Client: The target is a DUF4031 domain-containing protein.

Target sequence: MAIYVDFMQIEFKGYKWCHLLADTLQELHDFAALIEVDARLFHRHASYPHYDVTVQMREIAIEYGAIPADRKKIIECAKKLKVELREQIARSEHC

Starting binder: MNAIKLLFPDEEADEMIMFLDFIKNAKKEGISSKEGIEILRRYKGFSKEQKRVLEEEIKILFAQ

The predicted pose of the binder on its target:
Amino acid sequence: MAIYVDFMQIEFKGYKWCHLLADTLQELHDFAALIEVDARLFHRHASYPHYDVTVQMREIAIEYGAIPADRKKIIECAKKLKVELREQIARSEHC
Amino acid sequence: MNAIKLLFPDEEADEMIMFLDFIKNAKKEGISSKEGIEILRRYKGFSKEQKRVLEEEIKILFAQ
Repeated sequence: MAIYVDFMQIEFKGYKWCHLLADTLQELHDFAALIEVDARLFHRHASYPHYDVTVQMREIAIEYGAIPADRKKIIECAKKLKVELREQIARSEHC
Repeated sequence: MNAIKLLFPDEEADEMIMFLDFIKNAKKEGISSKEGIEILRRYKGFSKEQKRVLEEEIKILFAQ
């Protein structure tokens, strides 16, 4: 059960941005709420579900136990979240 | 995005797609194609060939 941050630093609107991911959607959302990341930064319709967080928030996430992870780990995690989200959407539509 | 998967190893392609996701979200906030390309040009970590392909993908994204 783990939370991950990547090393991307995308400069936009005066901030540098990276990604916050987790092993599951529930863990991701619970952790984001714990460190007060705005829920609107979650991109469920992206190619890979994730939160965009500033580098400042990345440092807070690490203080709360998030693990800096390399490209391979981040992509493996992102693919698992995509499958999980797709399954959640499919289940909600078959109720 | 299919071009990215055709041209690059899976790990590189997936990272490039995550970058495009950021640009797509910024497009929703009203940036122009020029602004998207500028974000790419400032970004460190991609090779010259990766950036060439991403620039084309950004242009395609904004042409929709």

Consultant: Nothing here is measured; all structures and effects on binding are a model's predictions.

Client: In the first round, does changing the binder's Phe22 to Val make it a stronger binder?

Consultant: No, it is predicted to be far weaker. From the binder's second helix, Phe22 rests against target Ile10, Phe12, Trp17 and Asp52. With Val, no reliable bound arrangement emerges. The small branched side chain probably cannot cover this largely hydrophobic patch as the ring does.

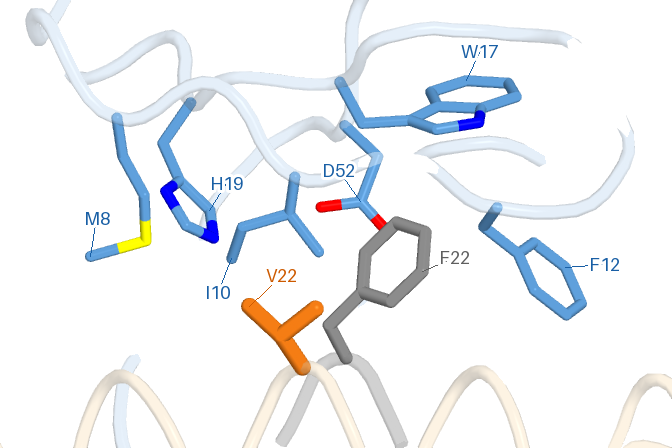
Binder Phe22 to Val, with the old side chain gray, the new one orange, and target residues including Ile10, Phe12, Trp17 and Asp52 blue. These views use one predicted model apiece and draw its polar contacts as dashes; the description keeps to bonds found in a majority of the models.

Client: Is the binder with Ile4 to Leu and Phe19 to Leu a downgrade from the parent sequence?

Consultant: No, a predicted upgrade, and both replacements carry forward. Position 4, in the first helix, has no lasting target contact either way. In the second helix, Leu19 keeps target Ile10 but releases target Met8, which binder Met18 now touches. The smaller side chain may let its neighbours settle differently, although some contacts with target Tyr48 and Lys79 are lost.

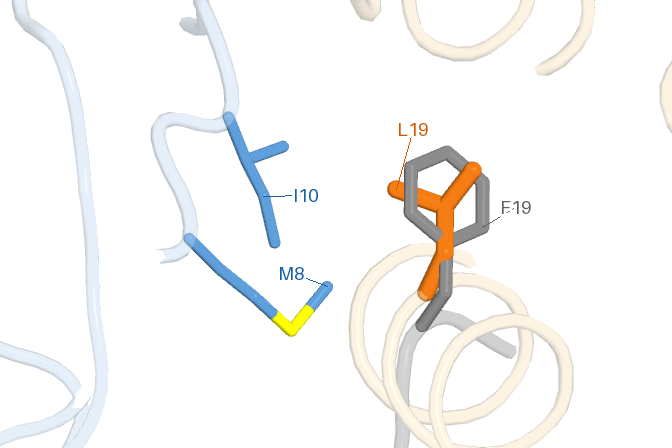
Binder Phe19 to Leu, beside target Met8 and Ile10.

Client: Would Glu11 to Arg with Phe22 to Val make binding worse or better?

Consultant: Far worse, by prediction. Binder Glu11, in the second helix, only grazes target Arg71 and Lys72, and the variant cannot be placed with confidence. Val22 is already damaging alone, so this says little about Arg11.

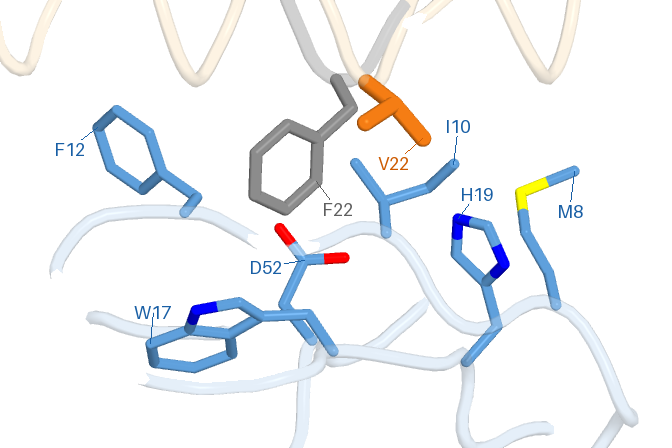
Binder Phe22 to Val, near target Ile10, Phe12, Trp17 and Asp52.

Client: What do Glu11 to Gly, Met18 to Ile, Asp21 to Leu and Ile39 to Phe do to binding?

Consultant: Predicted binding becomes much weaker, with no dependable pose. In the parent sequence, Met18 lies against target Met8, His19 and Ile74, Asp21 hydrogen-bonds to target Ser47, and Ile39, in the third helix, touches target Phe12. Leu cannot make those side-chain hydrogen bonds, but any of these replacements could contribute.

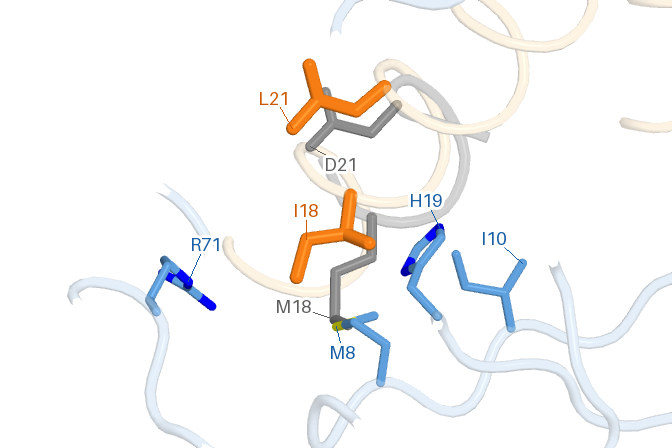
Binder Met18 to Ile and Asp21 to Leu, with the old binder overlaid on the new pose, near target Met8, Ile10, His19 and Arg71.

Client: Does Glu11 to Arg with Asp21 to Val give a stronger binder?

Consultant: No, a weaker one in the model. Binder Arg11 merely brushes target Arg71. Binder Asp21, in the second helix, hydrogen-bonds to the side chain and backbone of target Ser47, whereas Val only skims that loop. Losing this polar anchor is the likely cost.

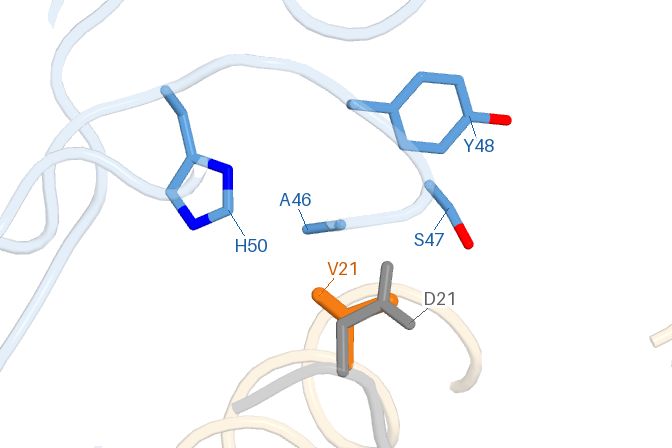
Binder Asp21 to Val, beside target Ala46, Ser47, Tyr48 and His50.

Client: Should Asp21 to Met with Tyr43 to Ile count as a downgrade?

Consultant: Yes, a large predicted downgrade, leaving no convincing complex. The binder gives up the carboxylate that holds target Ser47, along with the loop ring at position 43 that lies across target Met8, Gln9 and Ile10. This round cannot separate the two losses.

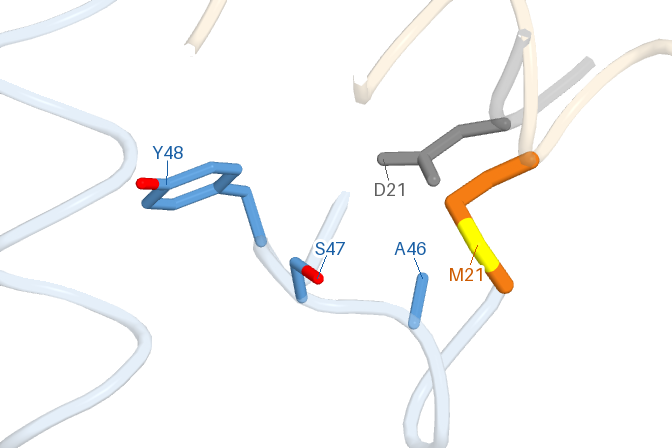
Binder Asp21 to Met, beside target Ala46, Ser47 and Tyr48.

Client: Would Ile39 to Val with Tyr43 to Ile be worse or better?

Consultant: Much worse, the prediction says, and the binder's placement becomes uncertain. Both side chains shrink, which plausibly reduces coverage of the target stretch from Met8 to Phe12.

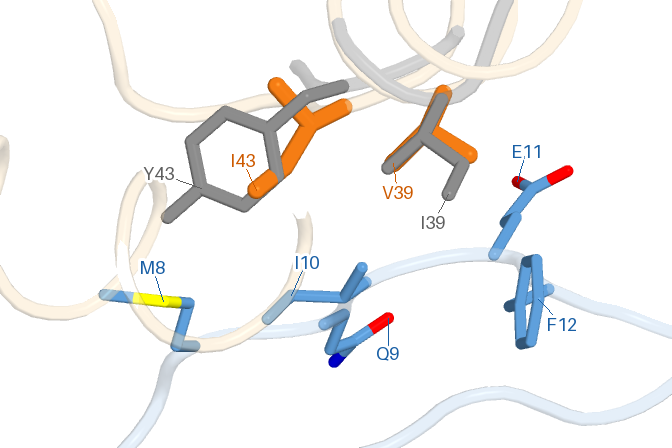
Binder Tyr43 to Ile and Ile39 to Val, along target Met8 through Phe12.

Client: What consequence does Phe22 to Tyr have?

Consultant: Computed binding becomes far weaker, with no trustworthy pose. The only addition is a hydroxyl. The site formed by target Ile10, Phe12, Trp17 and Asp52 may lack room for it, or may bury it without a well-placed hydrogen-bond partner.

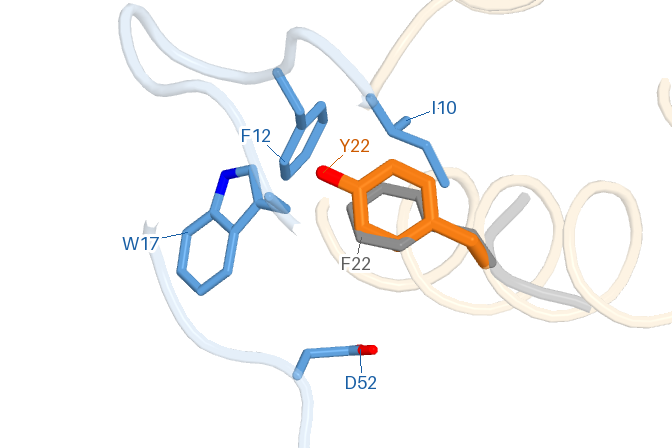
Binder Phe22 to Tyr, among target Ile10, Phe12, Trp17 and Asp52.

Client: Is the variant with Asp14 to Ser and Ser33 to Glu stronger than the parent sequence?

Consultant: Yes, it is predicted to be stronger, and both replacements stay. Position 14, in the second helix, still touches target Ile75, while position 33, in the third, has no steady target contact. Binder Asp10 and Glu29 gain salt bridges to target Lys79 and Lys13 respectively, and binder Glu11 settles against target Lys72. A small, neutral Ser may help the helix seat, though it is not tested alone.

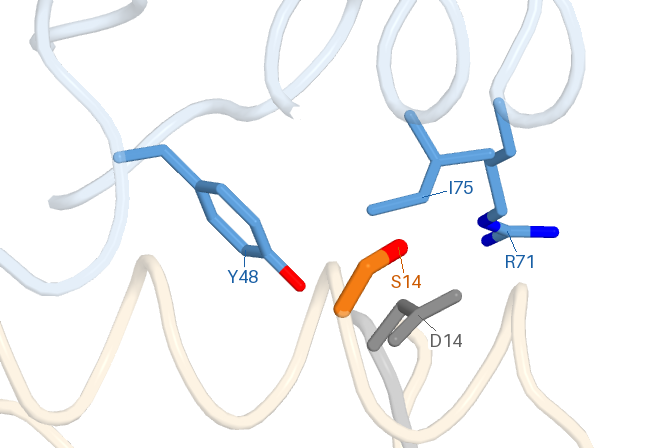
Binder Asp14 to Ser, near target Tyr48, Arg71 and Ile75.

Client: Is Leu7 to Lys with Leu19 to Phe a step down?

Consultant: Yes, a predicted step down. Position 7, in the first helix, has no regular target partner before or after. Phe19 regains target Met8 while binder Met18 loses it. That reverses the earlier exchange and suggests the two side chains compete for this surface.

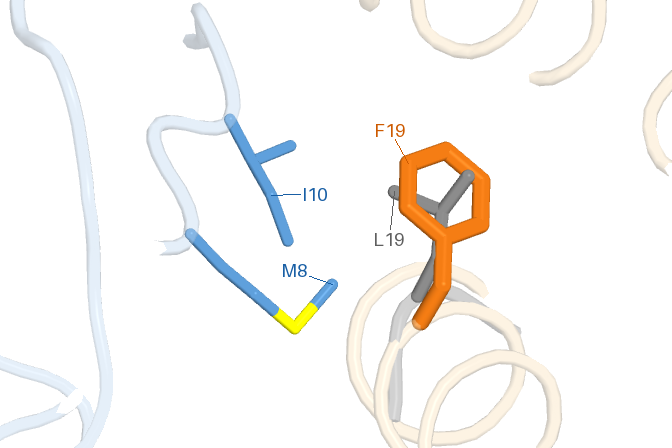
Binder Leu19 to Phe, beside target Met8 and Ile10.

Client: Would Asp10 to Glu, Leu19 to Val, Phe22 to Tyr and Tyr43 to Arg hurt or help?

Consultant: They are expected to hurt badly, and no clear binding mode remains. The replaced residues supply a salt bridge to target Lys79 and much of the packing around target Ile10. Given its effect alone, Tyr22 could be explanation enough.

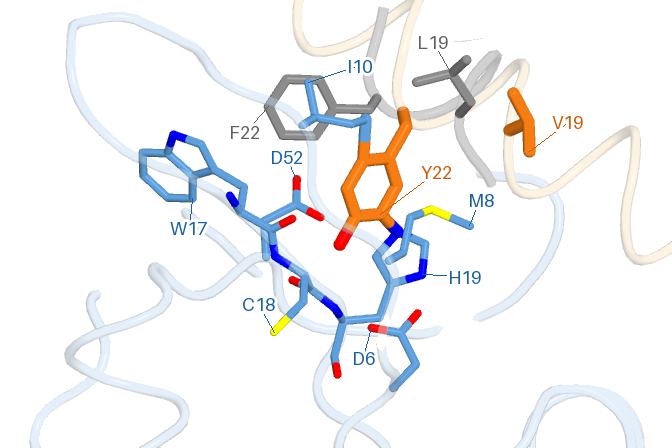
Binder Phe22 to Tyr and Leu19 to Val, near target Met8, Ile10, Trp17 and Asp52.

Client: What follows from Ala3 to Leu, Asp10 to Glu, Glu29 to Gln and Glu55 to Lys?

Consultant: Modelled binding becomes stronger, making this the parent sequence. In the second helix, Glu10 keeps the salt bridge to target Lys79 and also reaches target Ile75, while Gln29 gives up the bridge to target Lys13. Binder positions 3 and 55, in the first and fourth helices, make no steady target contact. The extra length of Glu10 may help, but the credit belongs to the set.

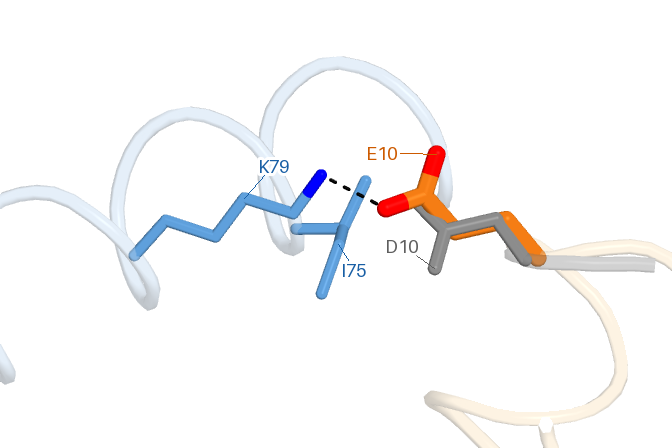
Binder Asp10 to Glu, beside target Ile75 and Lys79.

Client: Does Glu15 to Ile with Tyr43 to Phe bind more strongly?

Consultant: No, far more weakly in the prediction. Ile15, in the second helix, touches target Met8, Arg71 and Ile75 but cannot form Glu's salt bridge to that arginine, and binder Glu10 slips off target Ile75. Phe43 keeps the same packing partners without the hydroxyl. Either loss of polarity could matter.

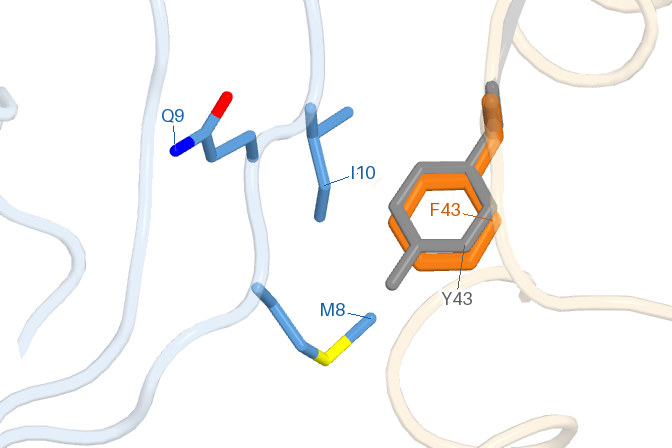
Binder Tyr43 to Phe, against target Met8, Gln9 and Ile10.

Client: Are Glu10 to Phe, Glu11 to Asp, Ser14 to Asp and Ile39 to Val a downgrade together?

Consultant: Yes, a severe one in the model. Phe10 loses hold of target Ile75 and Lys79, and binder Lys5 now sits near that like-charged lysine. Asp11 gains a backbone hydrogen bond with target Arg71, Asp14 hydrogen-bonds to target Tyr48, and Val39 still touches target Phe12. The new bonds apparently do not offset the losses.

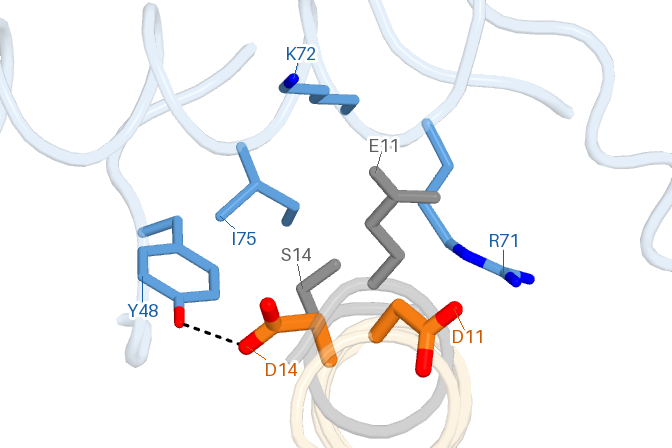
Binder Ser14 to Asp and Glu11 to Asp, near target Tyr48, Arg71, Lys72 and Ile75.

Client: Would Leu19 to Asn, Ala26 to Leu, Tyr43 to Glu and Gly45 to Ser make it worse or better?

Consultant: Far worse as computed, with no settled pose. Binder Leu19 and Tyr43 both cover target Ile10, which Asn and Glu probably suit poorly. Leu could also crowd target Phe12 where binder Ala26 fits. Gly45, in a binder loop, hardly reaches target Arg71.

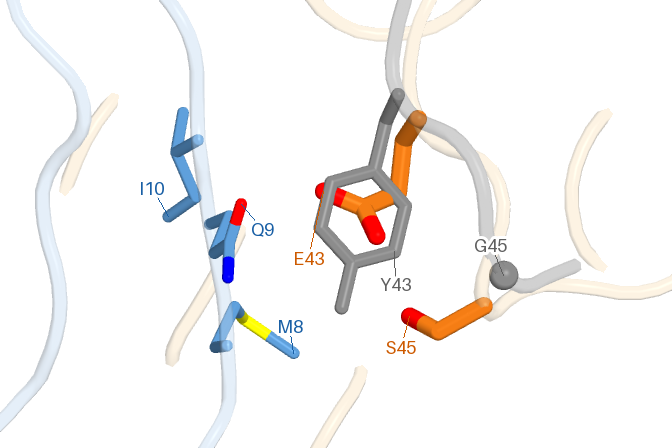
Binder Tyr43 to Glu and Gly45 to Ser, near target Met8, Gln9 and Ile10.

Client: How do Glu11 to Asp and Phe22 to Ile affect binding?

Consultant: It is predicted to weaken greatly, and the docking becomes unreliable. Shortening Glu11 may disturb its contact with target Lys72, but the likelier cause is removing the ring beside target Phe12 and Trp17, as with Val.

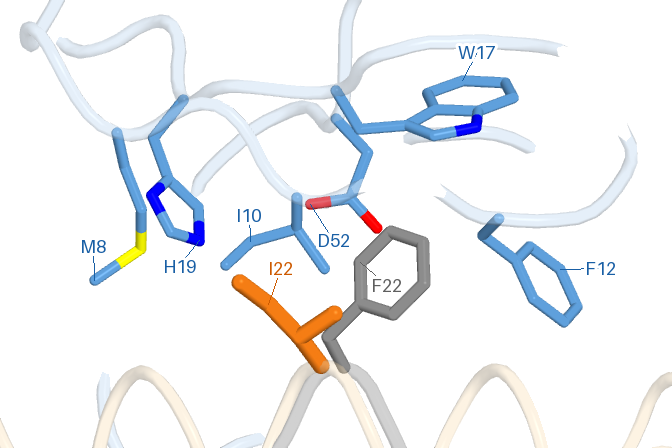
Binder Phe22 to Ile, near target Ile10, Phe12, Trp17 and Asp52.

Client: Is the Ser14 to Lys variant a stronger binder?

Consultant: No, its predicted binding is much weaker. Lys14 keeps target Ile75 and adds target Tyr48, but binder Glu15 stops packing against target Arg71. A long, positive side chain may fit badly beside this basic target helix, despite the added contact.

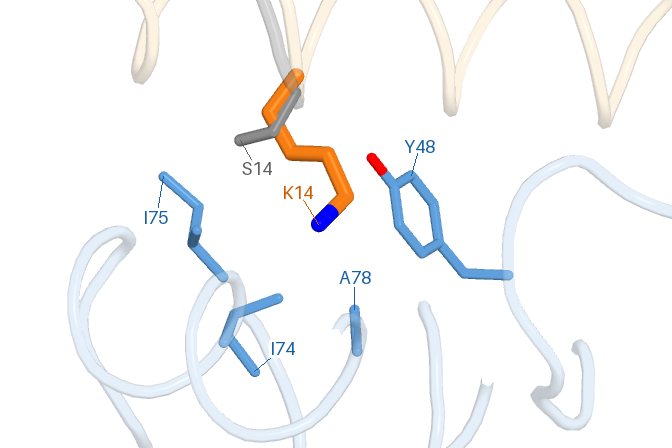
Binder Ser14 to Lys, near target Tyr48, Ile74, Ile75 and Ala78.

Client: Should Glu11 to Lys be considered a downgrade?

Consultant: No, it is a predicted upgrade and is kept. Position 11 shifts from target Lys72 to target Arg71. Binder Ser14 now touches and hydrogen-bonds to that arginine, while binder Glu15 loses its packing and salt bridge there. Charge alone would argue against Lys, so the benefit may lie in this rearrangement.

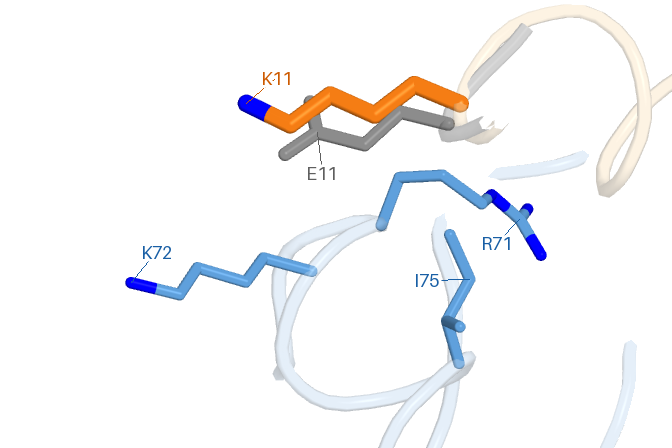
Binder Glu11 to Lys, near target Arg71, Lys72 and Ile75.

Client: Which design comes out best overall?

Consultant: That Lys11 variant, which has a confidently modelled interface and is predicted to bind far better than the start. It also carries Leu3, Leu4, Glu10, Ser14, Leu19, Gln29, Glu33 and Lys55.

Final binder: MNLLKLLFPEKEASEMIMLLDFIKNAKKQGISEKEGIEILRRYKGFSKEQKRVLKEEIKILFAQ

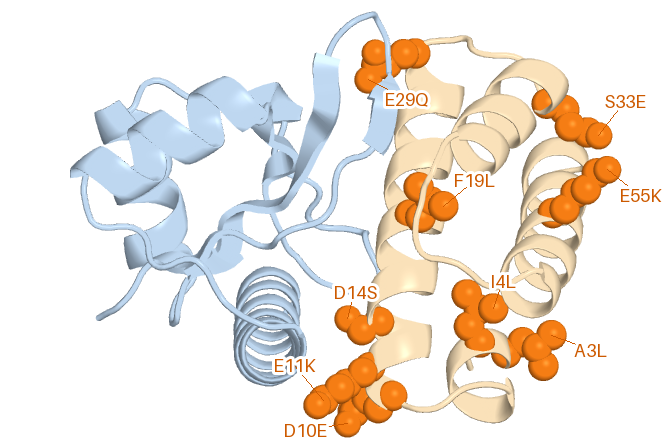
The whole final complex, with the target pale blue, the binder pale orange and side chains that differ from the start as orange spheres.

Client: What does this target want from a binder?

Consultant: The predictions favor a hydrophobic centre built on the binder's second helix. Phe22, against target Ile10, Phe12 and Trp17, is the clearest requirement, since either Val or Tyr alone is very costly. Around it, they favor Met18 on target Met8, His19 and Tyr48, Leu19 on target Ile10, Ala26 and Ile39 on target Phe12, and Tyr43 across target Met8 to Ile10, though that evidence comes from combined replacements.

At the edges, they favor Asp21 hydrogen-bonding to target Ser47, Glu10 pairing with target Lys79, and Lys11 with a small Ser14 beside target Arg71. They argue against Lys at binder position 14 and, less directly, against hydrophobic side chains in place of the acids at 10, 15 and 21, or any of the tested substitutes for binder Tyr43.